Side-chain replacements in a minibinder against a Bradyrhizobium glutathione S-transferase domain protein

The starting design was a 65-residue minibinder that laid two helices against a glutathione S-transferase C-terminal domain-containing protein from Bradyrhizobium. All structures were modeled, and every binding outcome is a prediction from those models, not a measurement.

Target sequence: IFIRNRQNPPLLPRDALQRAKVRAFALAIACDTHPVQNLKVLARLRELGLAEEKVQDWAAWVNREGLAACETLIRSEPGPFCFGDVPTLADLCLVPQLANARRFGVDVSAYPRLLEAEAAAKALPAFVNAAPEKQPDAE

Starting binder sequence: MEEPDDETEEERRARREDERFFRAQSRWVRRLLEKFAAESNYSESAIELIRAIFSDFLNPPRVRR

This is the structural model for those sequences.
């Protein structure tokens, strides 16, 4: 009960319609984008005989399709974050996915609202401090 | 288990770089969720839903060995 009476957490807004929109955006990434280009899929494409260039292009294509959908979903939402002036679950999905898209060579300049949201999120200490860094690597 | 026996050196490097990237991304997402969940005081059922949504980020597929 007191958990429901605390301010609605920034990850999921209190308004039911906004909460549904945040979840739809997050699922567009978490279900329709990231898994479609994850390690299992890329490994299977290699097993099926695709040259490495085509495997990489698959990951890029999935990102372009998914990010275009995400851009459409928030085109009319207030900024600077995906859904207004605080980060939500949508921003937690978006920022790593944009890094993924760049890793696979996608030109993300096509997604200005997503870039605005990314810039706002990256200014937050949590995102700055959590960002992946190149590690001297073990493998 | 014989796994990518005919893999070229270039293919092995690309696969290992992909693995490194996705593992690093998983660590990034986990850290983000921990920071925001701690600040937000979510219920157990809300945490379970969030982890389910982020399952693919949090659990990069394992290579069989």

On the binder's first helix, Asp18 formed salt bridges with target Arg46 and Arg103, while Phe22, Trp28 and Phe36 covered largely nonpolar patches. On the second, Phe54 and Phe57 added hydrophobic packing, and Asp56 hydrogen-bonded to target His34 and Asn38. Each trial made replacements in the incumbent, the best binder so far, and was compared with it.

Trial 1 made D18Y, replacing the aspartate between target Arg46 and Arg103. Binding was predicted to weaken greatly. The tyrosine hydrogen-bonded to target Glu52 and touched Leu42, which apparently could not compensate for the lost salt bridges.

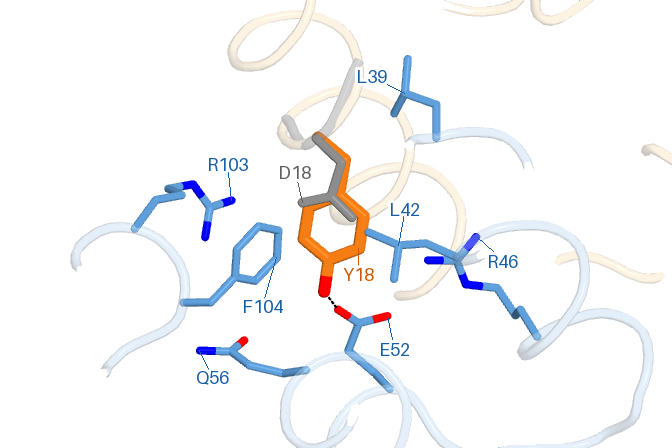
D18Y near target Arg46, Glu52 and Arg103, with the old side chain gray, the new one orange and target residues blue. In every panel, a dashed line is a polar contact in that particular model; the discussion ignores those that don't recur across predictions.

Trial 2 paired E11Q in the first helix with A46E in the second; neither original residue had a lasting target contact. The pair was predicted to strengthen binding and was carried forward. Glu46 rested against target Leu11, while Gln11 grazed target Arg46, Leu50 and Glu52. Either the added packing or less negative charge near Glu52 may have helped.

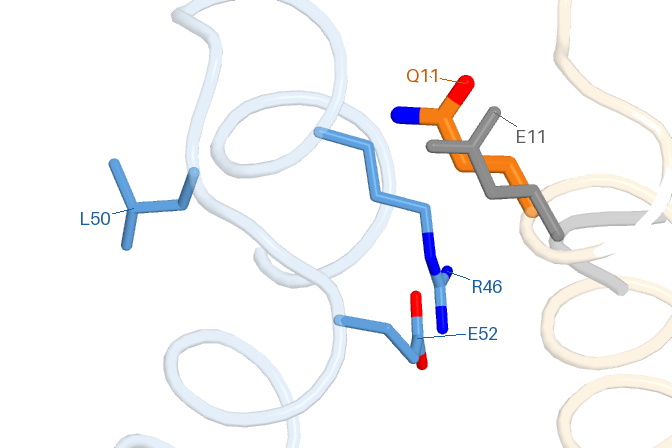
E11Q with target Arg46, Leu50 and Glu52.

Trial 3 combined F22P, K35G and E46Y. Phe22 had nestled among target His34, Gln37, Asn38, Leu39 and Phe104, Lys35 against target Ala126 and Asn129, and Glu46 against target Leu11. Predicted binding weakened sharply. Pro22 kept only Leu39, Gly35 lost contact, and Tyr46 shifted to target Pro9. Losing the aromatic ring probably hurt, and both proline and glycine tend to destabilize helices.

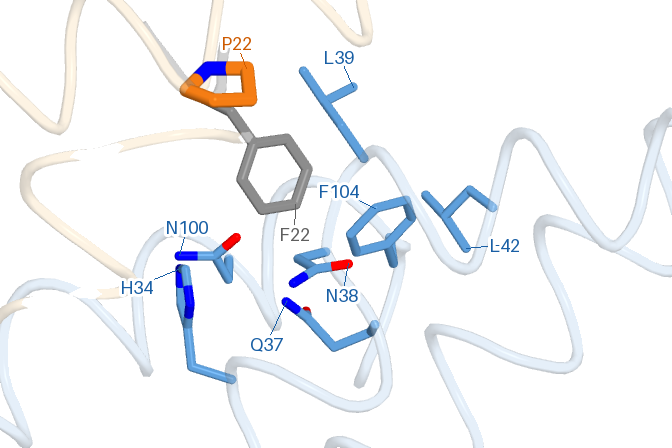
F22P with target His34, Leu39 and Phe104.

Trial 4 introduced E7W at a first-helix position without a regular target partner. Predicted binding was essentially unchanged. The tryptophan reached target Arg46 and Glu47, but covering this charged periphery seemed to add little.

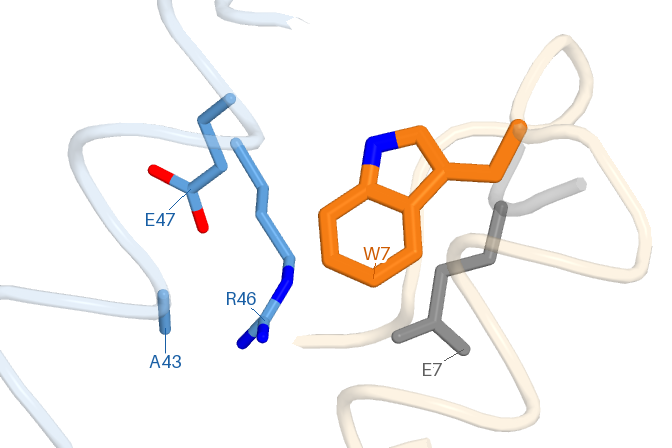
E7W with target Ala43, Arg46 and Glu47.

Trial 5 made F21H, R31V and F54L. Phe21 had touched target Asn100 and Arg103, Arg31 target Ala130, and Phe54 target Leu89, Leu92 and Cys93. Binding was predicted to stay about level. His21 added a hydrogen bond to Asn100, Val31 kept Ala130, and Leu54 lost Cys93. The smaller residues may have sufficed, or their effects may have canceled.

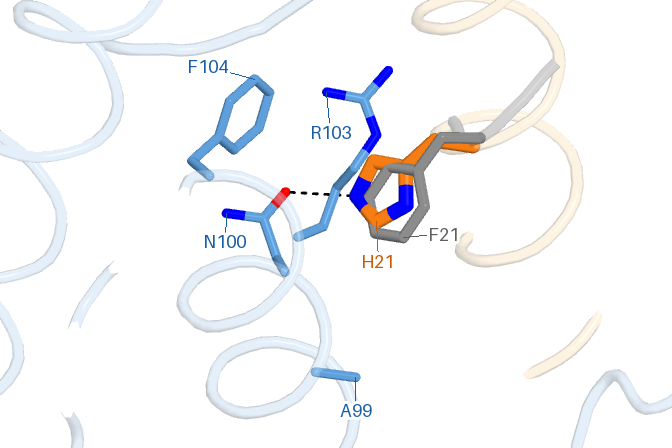
F21H with target Asn100 and Arg103.

Trial 6 joined R31Y and L33W in the first helix, where Arg31 met target Ala130 and Leu33 brushed target Leu92. Together they were predicted to weaken binding. Tyr31 spread onto target Ala126 and Asn129, whereas Trp33 held no persistent contact. The bulky rings may have disturbed the binder's own packing, though the contacts gave no clear explanation.

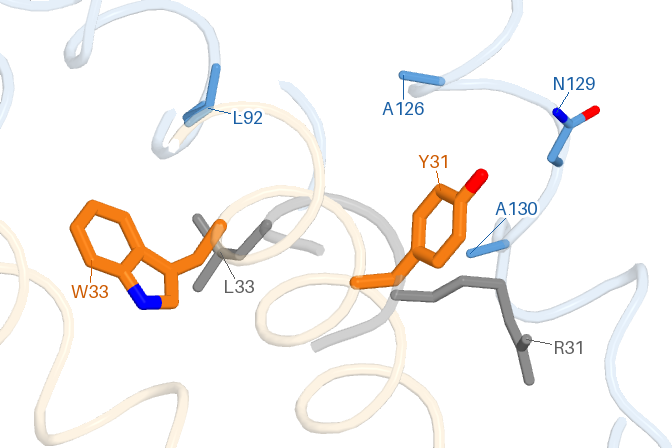
R31Y and L33W with target Leu92, Ala126, Asn129 and Ala130.

Trial 7 applied E19K and E46Q to glutamates lying against target Leu39 and Leu11, respectively. Little change in binding was predicted. Lys19 kept its contact and Gln46 lost its own, suggesting that neither negative charge was essential.

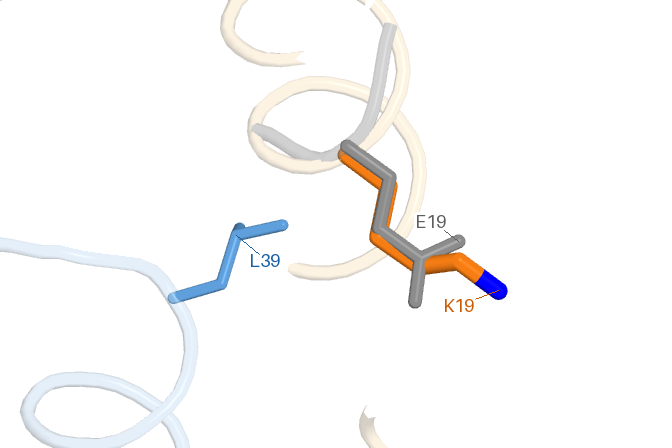
E19K with target Leu39.

Trial 8 placed V63W in the binder's tail, where valine touched target Leu39, Lys40 and Ala43. Predicted binding remained comparable. The tryptophan retained only Ala43, so close packing here appeared dispensable.

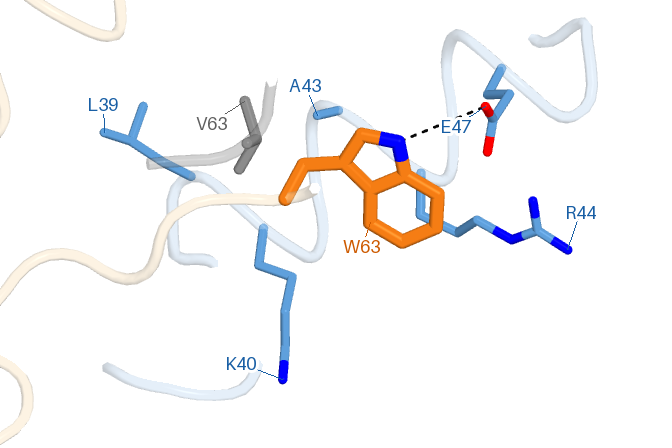
V63W with target Leu39, Lys40 and Ala43.

Trial 9 made A14G, R15A and R27K in the first helix. Ala14 had rested on target Glu52, while Arg15 and Arg27 skimmed target Arg46 and Glu139, respectively. The replacements were predicted to strengthen binding, and all three entered the incumbent. Ala15 settled against Arg46, Gly14 made only glancing contacts, and Lys27 had no lasting one. Binder Gln11 also gained a hydrogen bond to the backbone of target Leu50. Removing a positive charge beside Arg46 plausibly helped, although R15A was not tested alone.

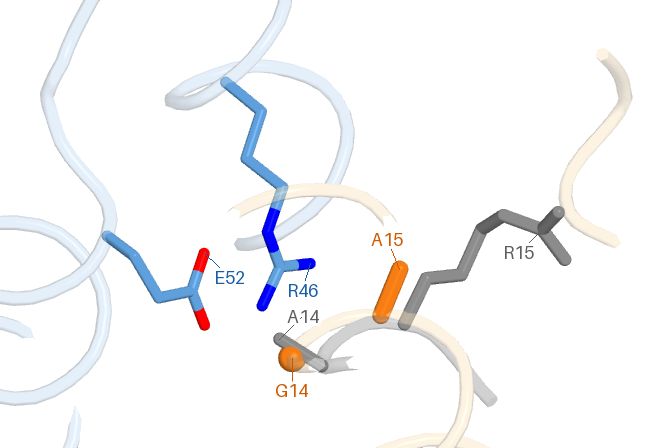
A14G and R15A with target Arg46 and Glu52.

Trial 10 combined K35L and D56A. Lys35 had touched target Ala126 and Asn129, and Asp56 had hydrogen-bonded to target His34 and Asn38. A large weakening of binding was predicted. Leu35 kept Ala126, but Ala56 scarcely reached His34. The missing hydrogen bonds, which a methyl group cannot supply, were a likely cause.

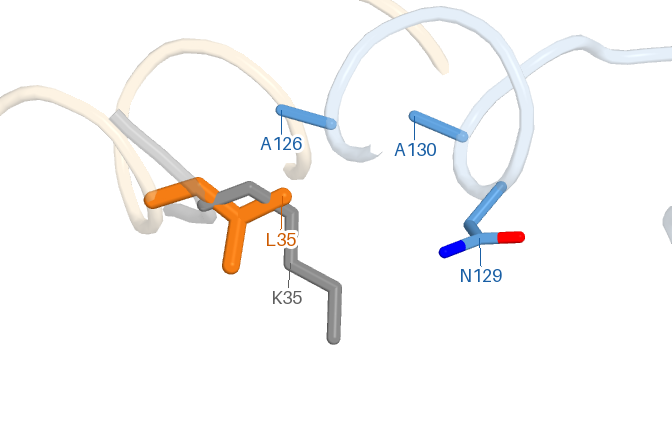
K35L with target Ala126, Asn129 and Ala130.

Trial 11 made W28F and D56P, replacing the same aspartate and the tryptophan that covered target Val95, Pro96, Ala99 and Ala130 through Pro132. Binding was predicted to weaken. Phe28 gained target Phe127 but lost Pro96, Ala99 and Pro132, while Pro56 met target Ala30, His34 and Pro35 without hydrogen bonding. Either the smaller ring or the loss of polar bonds could have been responsible.

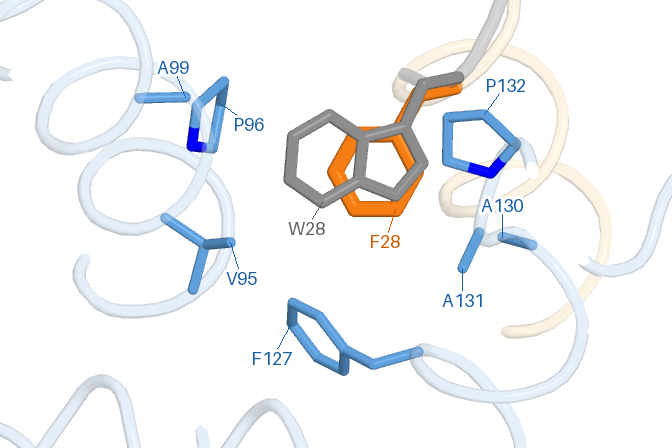
W28F with target Val95, Pro96, Phe127 and Pro132.

Trial 12 introduced E2L in the binder's N-terminal loop, which had no stable contact at that position. Predicted binding hardly moved, presumably because the leucine also stayed clear of the target.

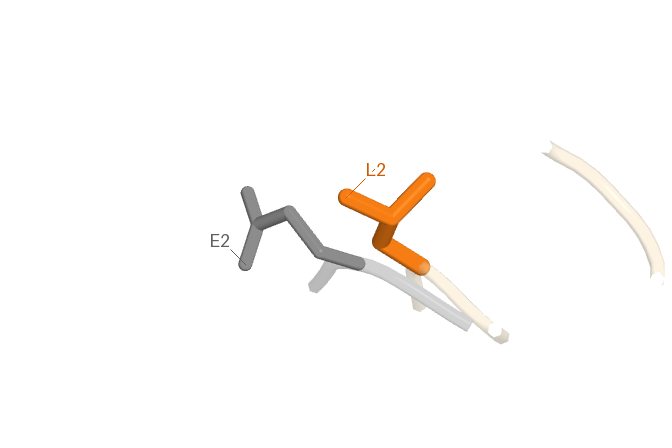
E2L, with no target residue near enough to draw.

Trial 13 made E39P, I50L and F57Y. Glu39 had grazed target Asn8 and Ala126, Ile50 had touched target Leu11, and Phe57 had lain against target Ile29, His34 and Pro96. The set was predicted to leave binding much as it was. Tyr57 kept its packing and hydrogen-bonded to target Gln97, Leu50 retained Leu11, and Pro39 brushed Asn8. Packing lost elsewhere on the second helix may have offset the new bond.

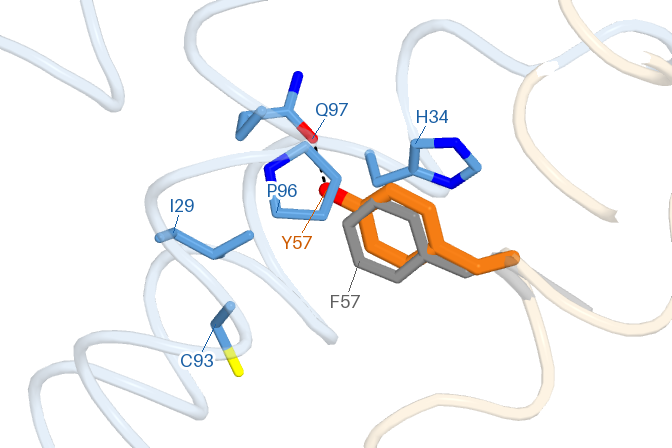
F57Y with target Ile29, His34, Pro96 and Gln97.

Trial 14 paired R31M, at the contact with target Ala130, with E39A, at the loose contact with target Asn8 and Ala126. No appreciable change in binding was predicted. Met31 still met Ala130, and the Ala39 backbone hydrogen-bonded to Asn8, suggesting that neither original charge mattered much.

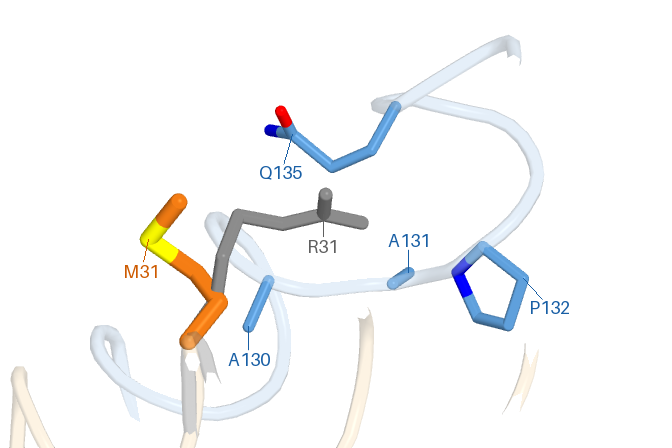
R31M with target Ala130, Pro132 and Gln135.

Trial 15 combined F36Y and I53E. Phe36 had sat against target Leu92, Ala126 and Phe127, and Ile53 against target Leu27 and Leu89. This was predicted to weaken binding substantially. Tyr36 added target Leu11 and Pro87, and Glu53 formed a salt bridge with target Arg23 but lost Leu89. Placing polar groups on hydrophobic surfaces probably cost more than the new contacts returned.

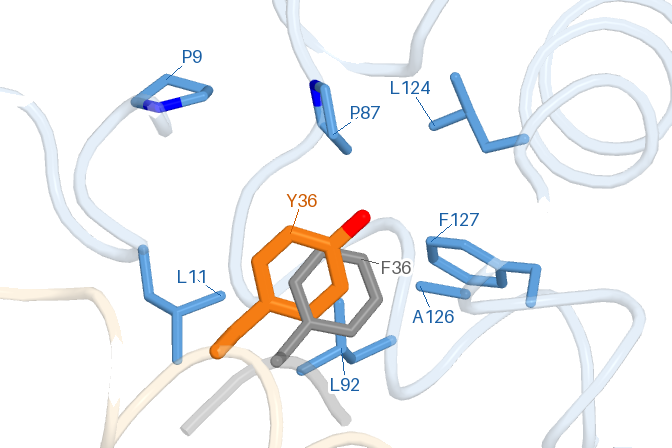
F36Y with target Leu11, Pro87, Leu92 and Phe127.

Trial 16 made A15G and D56E, where Ala15 touched target Arg46 and Asp56 bonded to target His34 and Asn38. Predicted binding weakened. Glu56 preserved the hydrogen bonds, while Gly15 nearly lost contact. The longer acid may have fitted less well, or a glycine next to Gly14 may have loosened the binder's helix.

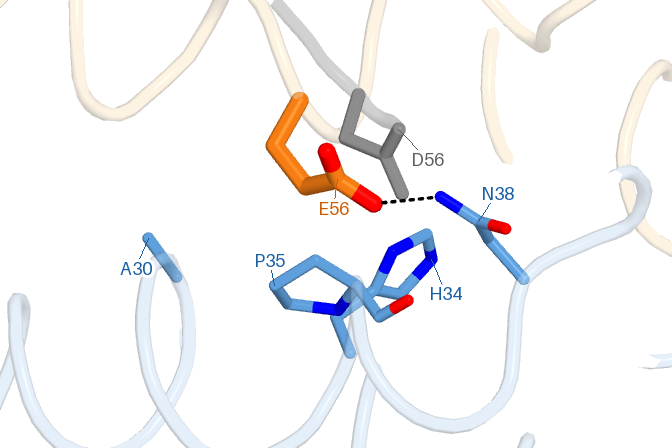
D56E with target His34, Pro35 and Asn38.

Trial 17 introduced S40N at the end of the first helix, where serine lightly touched target Asn8 and Pro9. The replacement was predicted to strengthen binding and was retained. Asn40 packed against Asn8, and binder Leu33, Lys35 and Phe36 gained contacts with target Leu92, Ala130 and Leu124, respectively, although binder Leu32 lost Leu92. The larger amide may have seated this end of the helix more snugly.

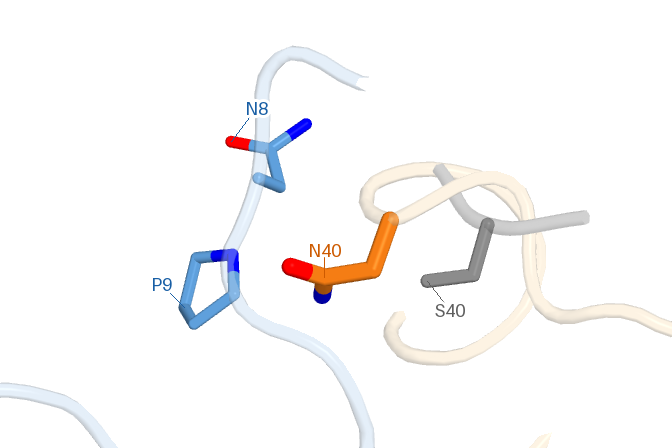
S40N with target Asn8 and Pro9.

Trial 18 made E10L, E39K and F54M. Glu10 had touched target Glu52, Glu39 now engaged target Asn8, Pro125 and Ala126, and Phe54 covered target Leu89, Leu92 and Cys93. Binding was predicted to remain similar. Leu10 and Lys39 made only faint contacts, and Met54 lost Leu89. New contacts from binder Glu7 to target Ala51 and Glu52 may have compensated.

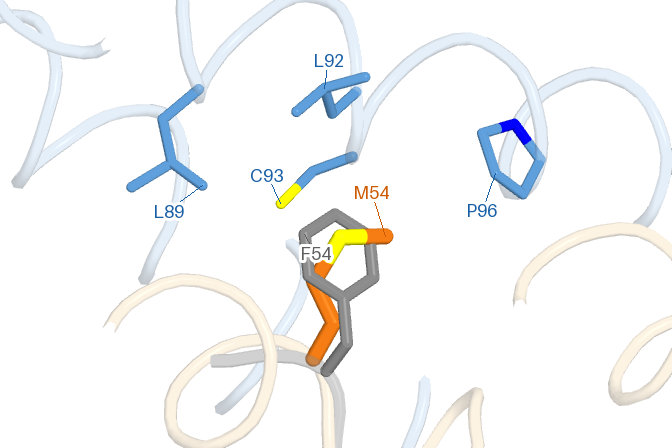
F54M with target Leu89, Leu92, Cys93 and Pro96.

Trial 19 made F54M alone, on the same patch of target Leu89, Leu92 and Cys93. Predicted binding stayed close to the incumbent's. Methionine kept Leu92 and Cys93, suggesting that a flexible hydrophobic chain could stand in for the ring.

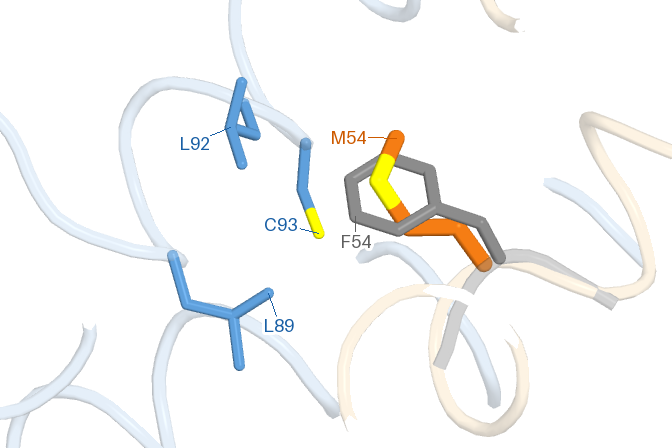
F54M with target Leu89, Leu92 and Cys93.

The best design overall came from trial 17 and carried E11Q, A14G, R15A, R27K, S40N and A46E. It was predicted to bind far more strongly than the starting design, and its interface was modeled with confidence.

Final binder sequence: MEEPDDETEEQRRGAREDERFFRAQSKWVRRLLEKFAAENNYSESEIELIRAIFSDFLNPPRVRR

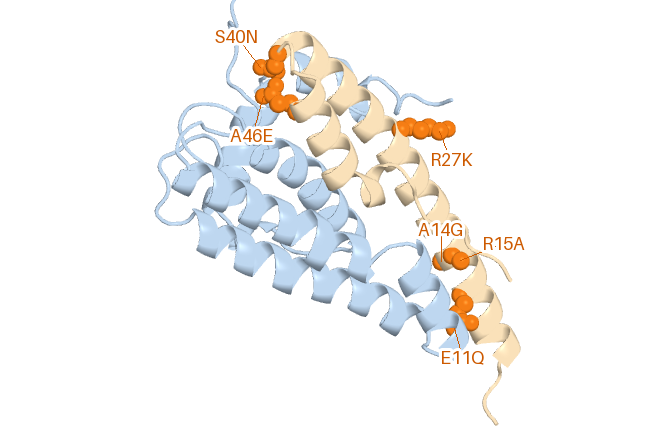
The final complex, with the target pale blue, the binder pale orange and side chains that differ from the start as orange spheres.

The predictions favored a binder that kept its hydrophobic face and its short acidic side chains. Asp18 suited target Arg46 and Arg103, and Asp56 suited target His34 and Asn38. The aromatic Phe22, Trp28, Phe36 and Phe57, with nonpolar residues at 50, 53 and 54, carried the packing, and position 54 accepted methionine. The evidence for positions 22, 28, 36, 53 and 56 came only from combined replacements.

At the edges, the predictions favored Asn40 against target Asn8 and, less certainly, neutral Gln11 and small Ala15 near target Glu52 and Arg46. They disfavored removing either aspartate, putting proline in the middle of the first helix, and adding polar groups at 36 and 53 together. Larger or more hydrophobic side chains near the binder's termini brought no predicted gain.